Mutating a nanobody against a ribonuclease P protein

The target is the protein component of ribonuclease P from Acidobacteriota, part of the enzyme that trims the 5′ ends of precursor tRNAs. Its site is a mostly helical surface, formed by the stretches Q to N and W to V described below, together with the loop that follows them.

Target sequence: MRRRADFQRVYREGRKAVGRFVVVFAQTGEIGVRIGITASRRIGGAVVRNRARRRIRALVRQMEGTLANLHGEVVVNVRRGCAEAPWDLLVRDFAECLAKAVGRRGSPGG

Starting nanobody: QVQLVESGGGLVQAGGSLRLSCAASGSISNAPSVGWYRQAPGKQRELVAAILLEFPANYADSVKGRFTLSRDNAKNTVYLQMNSLKPEDTAVYYCNVFRNRNYWGQGTQVTVSS

This is the structural model for those sequences.
Amino acid sequence: MRRRADFQRVYREGRKAVGRFVVVFAQTGEIGVRIGITASRRIGGAVVRNRARRRIRALVRQMEGTLANLHGEVVVNVRRGCAEAPWDLLVRDFAECLAKAVGRRGSPGG
Amino acid sequence: QVQLVESGGGLVQAGGSLRLSCAASGSISNAPSVGWYRQAPGKQRELVAAILLEFPANYADSVKGRFTLSRDNAKNTVYLQMNSLKPEDTAVYYCNVFRNRNYWGQGTQVTVSS
Repeated sequence: MRRRADFQRVYREGRKAVGRFVVVFAQTGEIGVRIGITASRRIGGAVVRNRARRRIRALVRQMEGTLANLHGEVVVNVRRGCAEAPWDLLVRDFAECLAKAVGRRGSPGG
Repeated sequence: QVQLVESGGGLVQAGGSLRLSCAASGSISNAPSVGWYRQAPGKQRELVAAILLEFPANYADSVKGRFTLSRDNAKNTVYLQMNSLKPEDTAVYYCNVFRNRNYWGQGTQVTVSS
């Protein structure tokens, strides 16, 4: 999931969970898992955005086994502070948002 | 920082059952993910089952309906109940806890004979 049109579909039709450092959008699918990471210019300059993306990619890689069985599409939008957040806080924030967005049916919106 | 010790592996005939235990040296009650992986000779390590926070466990398709993952936070222990075992389940089974990073046990051998 790399195209802007794919991201827009998940934004419009998926479940959303708002955290302190990330917003996670998820839409359940039939086969496999696709993960996209976005960072708007509002969170900072290119260095800040690239650092935020790298941190989320590392986190996704470390949770790859868990994510592989979720089947669906996940978009992670980074928020201000993601690049600088203490790692433990970022991990917890992401995990909570992920669980809410892809977990149980009828999960509350962010 | 977290040490994980697996137990309960062994040799079992096909159709049999085993229960794996994973004792953690530190608290796992706030860990975002706990679970089990396995690695057969010459193959890549694969997820067997994992719990993400408070949500129901996720299982690999090959074990769904036969294996049950649970945890006891008071004992800092994660369990894998394995029923209706098949020779294809033969592997080294590793406990995994994800907190600020992944922690792994040393592994316990499960061998299922036909």

Numbering runs sequentially along each chain, without an antibody scheme. The helical stretches are the target's Q62 to N69 and W87 to V102, and the nanobody faces them with its three CDR loops and some framework. All structures and binding effects here come from computer prediction, not laboratory measurement. Each candidate is built on and compared with the parent sequence, the best design so far.

Carrying S33R/L52S/L53F, the complex is predicted to be far less stable than the parent's. In the parent, S33 in CDR1 hydrogen-bonds to the target's T66, while in CDR2, L52 rests on the target's L98 and A99, and L53 on its A95 and E96. The candidate has no reliable pose. Stripping nonpolar surface from one position while enlarging two others may spoil the fit, but no single mutation can be blamed.

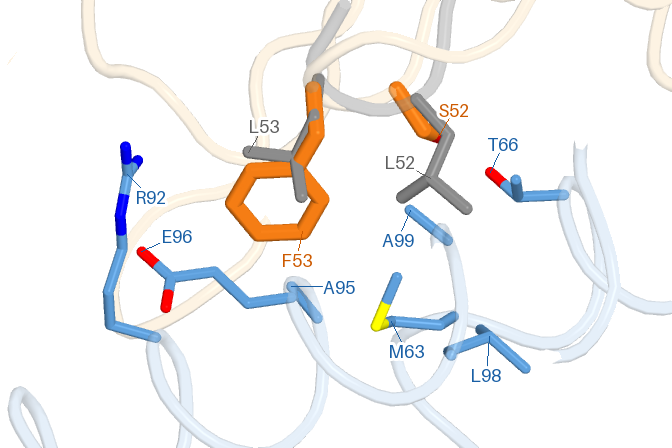
L52S and L53F laid onto the parent's pose near the target's A95, E96, L98 and A99, with old side chains gray, new ones orange and target residues blue. These views use one predicted model apiece and draw its polar contacts as dashes; the text goes by what most predictions agree on, which may be fewer bonds.

The predicted verdict on F98S is greatly reduced binding. The binder's F98, in CDR3, lies against the target's L59, Q62, M63 and V91, and with serine the model cannot place the nanobody confidently. A small polar group probably leaves this largely hydrophobic patch uncovered.

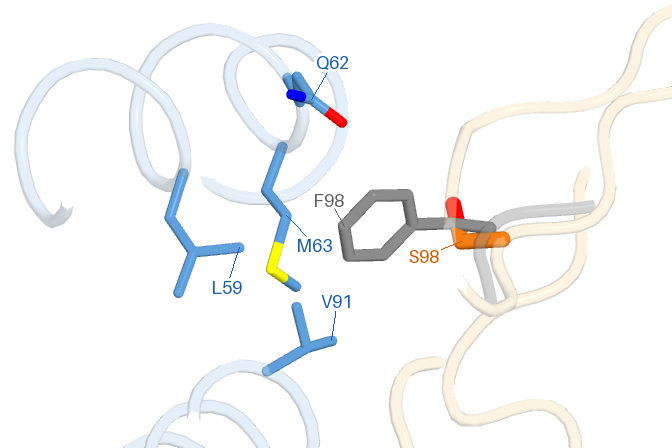
F98S laid onto the parent's pose beside the target's L59, Q62, M63 and V91.

S33G is computed to be unfavorable. The hydrogen bond to the target's T66 disappears and glycine hardly reaches that residue. New packing between the binder's N58 and the target's N69 does not compensate, which suggests that position 33 benefits from a side chain.

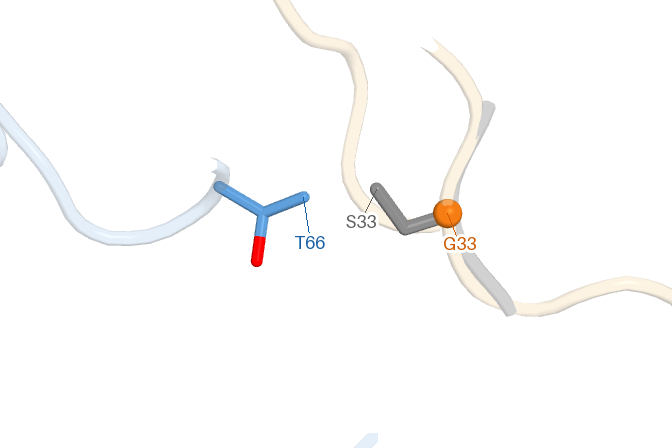
S33G beside the target's T66.

As a result of L53N/F55D/N100D, much of the predicted affinity is lost, and no dependable pose emerges. In the parent, L53 covers the target's A95 and E96, F55 in CDR2 covers its A99, G103 and R104, and N100 in CDR3 makes a backbone hydrogen bond to its W87. Losing two hydrophobic side chains could be responsible, as could adding negative charge near the target's D88 and E96.

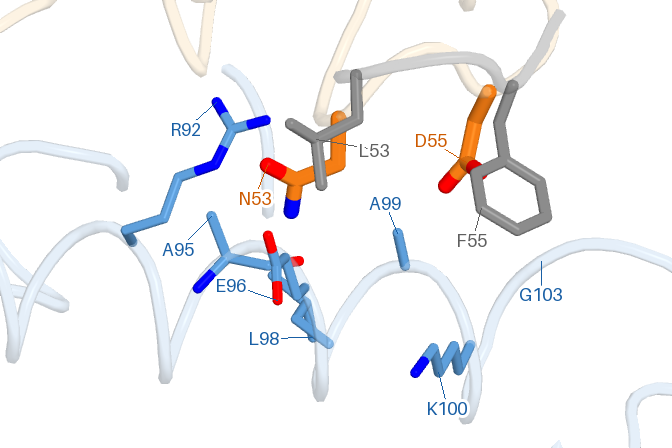
L53N and F55D laid onto the parent's pose near the target's A95, E96, A99 and G103.

If the binder undergoes P32V, the complex is expected to form more readily. Proline in CDR1 only grazes the target's V91, R92 and A95, whereas valine packs against V91. The binder's N100 gains a hydrogen bond to the target's D88, while S33 loses its bond to T66. A compact branched side chain seems to suit this helix face, and the candidate becomes the parent.

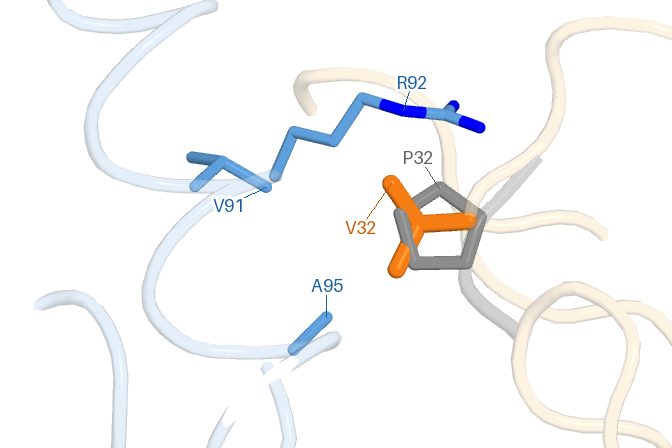
P32V beside the target's V91, R92 and A95.

With R101D, the modelled complex appears about as stable as the parent's. Arginine in CDR3 scarcely meets the target's Q62, and aspartate hydrogen-bonds to it. An exposed bond may gain little over bonding to water. The parent is kept.

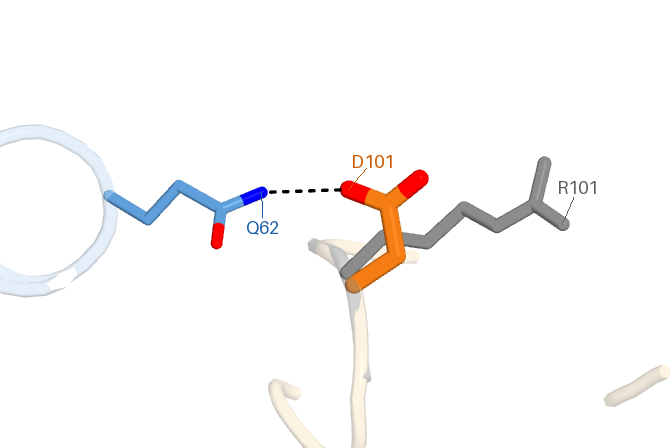
R101D beside the target's Q62.

For Y59I, the predicted verdict is essentially unchanged binding. This CDR2 position gives up a backbone hydrogen bond to the target's N69 and keeps only a glancing contact, so the bond appears dispensable. Tyrosine stays.

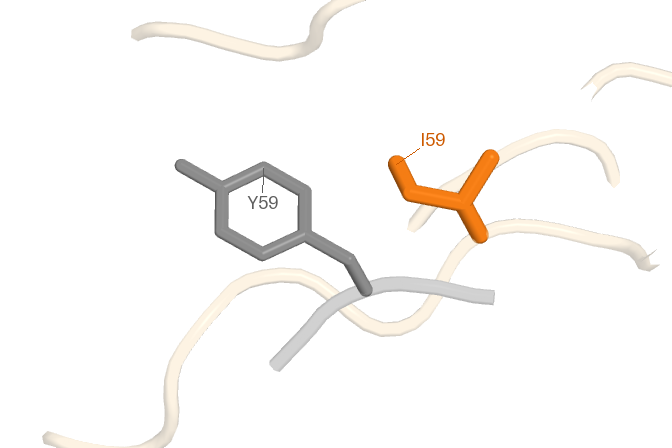
Y59I, with no target residue close enough to be drawn.

F98S, now made alongside V32, is computed to be unfavorable. Serine hydrogen-bonds to the target's Q62, but the ring's packing on L59, Q62, M63 and V91 is gone, as is the bond from the binder's N100 to the target's D88. A polar contact seems a poor trade for hydrophobic cover here.

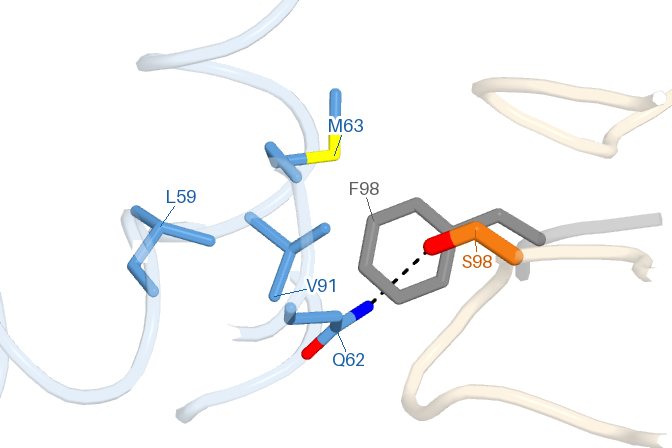
F98S beside the target's L59, Q62, M63 and V91.

As a result of A50S/F55R/F98L, predicted affinity is gained. In CDR2, A50 has no steady contact, while serine hydrogen-bonds to the target's T66. F55, which in this parent lies on the target's A99 and K100, gives way to an arginine on A99 and V102, probably packing through its long aliphatic stem. Leucine at 98 retains the target's Q62 and M63 but releases L59 and V91. The binder's V32 also gains packing on the target's A95, and N100 loses its bond to D88. The credit belongs to the set, and all three mutations pass into the new parent.

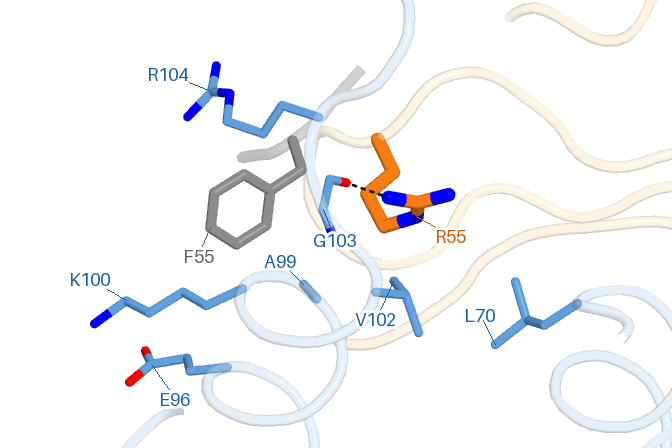
F55R near the target's A99, K100, V102 and G103.

If the binder undergoes N58S, the complex is expected to form about as readily. Asparagine in CDR2 brushes the target's N69 and L70, and serine brushes only N69. Framework L47 also loses its packing on N69, apparently at little cost. The parent stands.

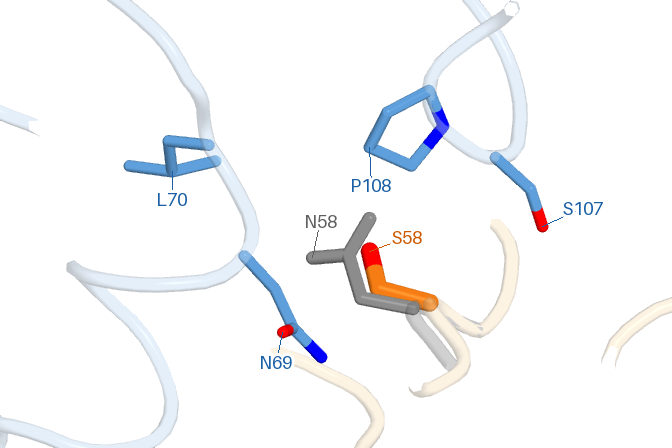
N58S near the target's N69 and L70.

Carrying S50L/N58F/L98N, the complex is predicted to be less stable. Leucine at 50 replaces the hydrogen bond to the target's T66 with packing, and phenylalanine at 58 settles on its N69. Asparagine at 98 touches and hydrogen-bonds to the target's Q62 but leaves M63, and the binder's L47 comes off the target's G65. Uncovering M63 would echo F98S, though this candidate cannot isolate that cause.

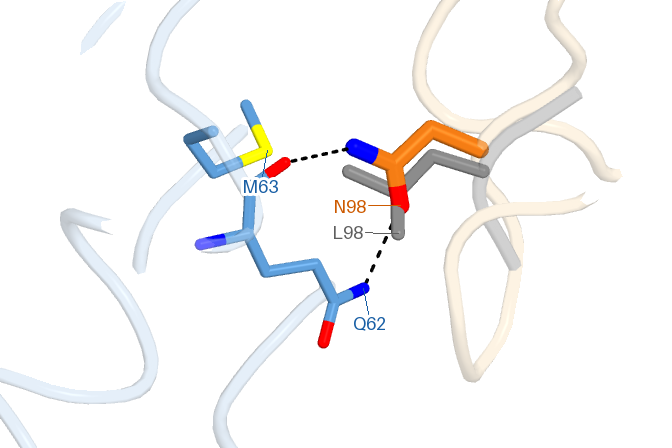
L98N beside the target's Q62 and M63.

The computed verdict on V32F is sharply reduced binding. In this parent, valine sits against the target's R92 and A95, while phenylalanine yields no trustworthy pose. The space beside the helix probably admits a small branched group but not an aromatic ring.

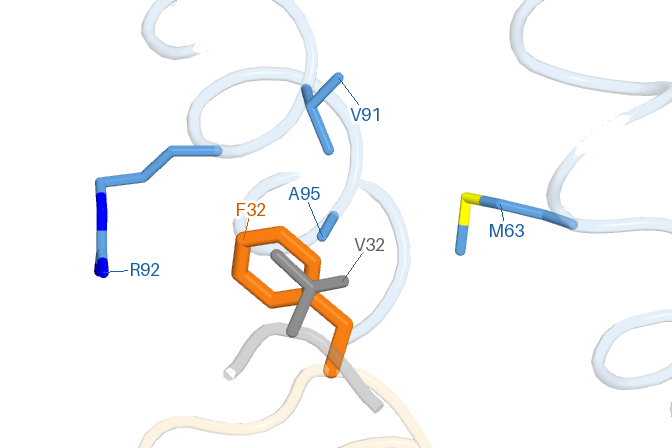
V32F near the target's M63, V91, R92 and A95.

N100L is predicted to be unfavorable. The backbone hydrogen bonds to the target's Q62 and W87 survive, and leucine adds packing on its D88. The contacts alone do not explain the decline, although a greasy side chain may be a poor neighbor for a carboxylate.

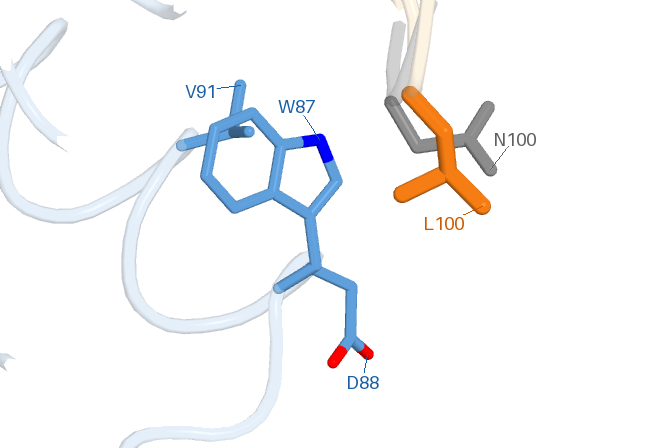
N100L beside the target's W87, D88 and V91.

With S50M, predicted affinity is neither clearly gained nor lost. Methionine drops the hydrogen bond to the target's T66 and makes only faint contact. The binder's L52 picks up packing on T66, while L47 loses it on the target's N69. Serine is retained, but its bond looks replaceable.

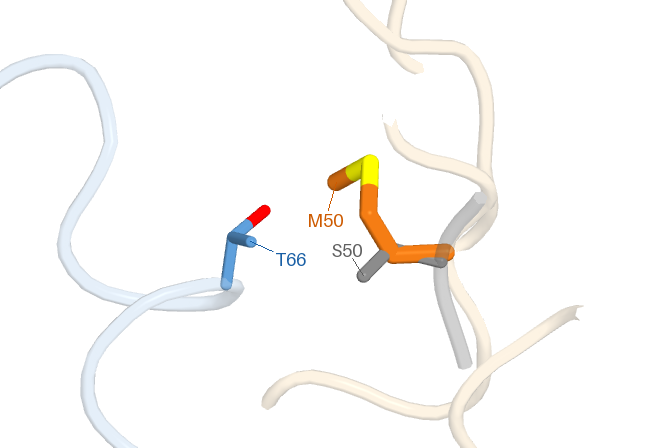
S50M beside the target's T66.

If the binder undergoes N30H/L98I/R99I, the complex is expected to form about as readily. Histidine in CDR1 keeps the backbone hydrogen bond to the target's R92. Isoleucine at 98 holds the target's M63 but not Q62, and position 99 in CDR3 remains barely in reach of its V91. The binder's S33 gains a hydrogen bond to the target's T66, and L52 packs there too. Keeping M63 covered may explain the tolerance. None of these mutations is carried forward.

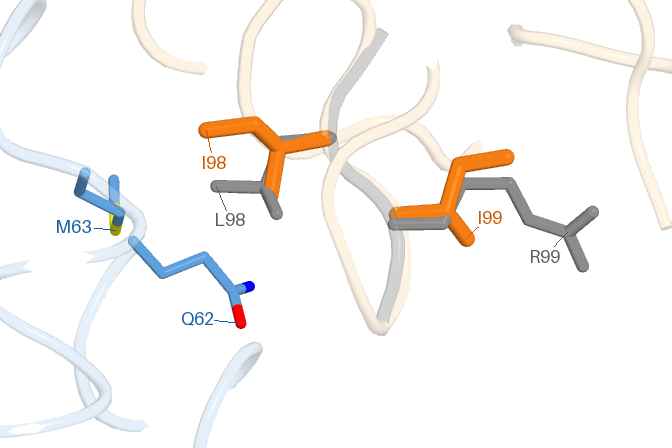
L98I and R99I, with the target's Q62 and M63.

Carrying S33I, the modelled complex appears more stable. Serine by now only skims the target's T66, whereas isoleucine packs on both M63 and T66. It plausibly fills space that serine and glycine leave open, meeting the methionine and the threonine's methyl group. This candidate becomes the parent.

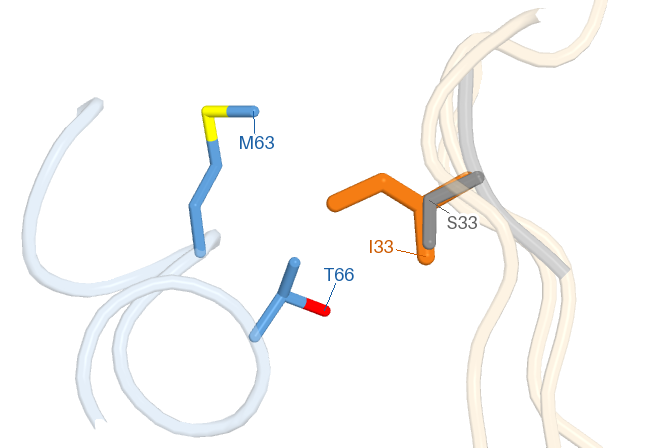
S33I beside the target's M63 and T66.

The predicted verdict on R101A is essentially unchanged binding. Both side chains make only marginal contact with the target's Q62, consistent with a position at the edge of the interface. Arginine stays.

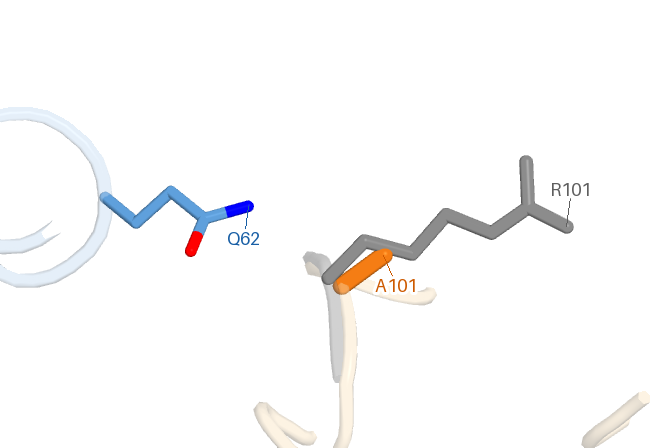
R101A beside the target's Q62.

The best design overall carries P32V/S33I/A50S/F55R/F98L. It is predicted to bind far better than the starting nanobody, with a confidently modelled interface.

Final sequence: QVQLVESGGGLVQAGGSLRLSCAASGSISNAVIVGWYRQAPGKQRELVASILLERPANYADSVKGRFTLSRDNAKNTVYLQMNSLKPEDTAVYYCNVLRNRNYWGQGTQVTVSS

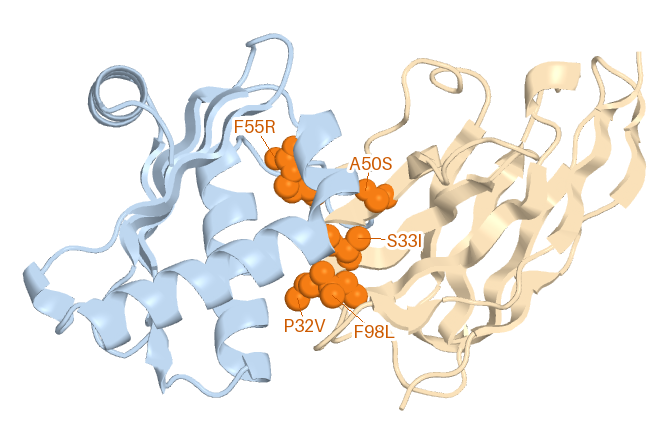
The final complex, with the target pale blue, the binder pale orange and the side chains that differ from the start as orange spheres.

Against this target, the predictions favor well-sized hydrophobic side chains on the helices. Binder position 32 prefers a compact valine against the target's V91, R92 and A95, and position 33 an isoleucine on its M63 and T66. Position 98 needs nonpolar cover for M63, which phenylalanine, leucine and isoleucine all provide. The binder's L52 and L53 cover the target's A95, E96, L98 and A99 and seem worth keeping, although they are only ever changed in combination. S50 at the target's T66 and R55 on its A99 and V102 fit well, without individual evidence of benefit.

Around this core, the binder's N30, N100 and N102 make hydrogen bonds involving backbone atoms to the target's R92, W87 and Q62, respectively, while positions 58, 59 and 101 tolerate the single mutations tried. The predictions argue against an aromatic ring at 32, glycine at 33, a small polar residue at 98 and leucine at 100. They also give little reason to trade snug nonpolar packing for an extra hydrogen bond.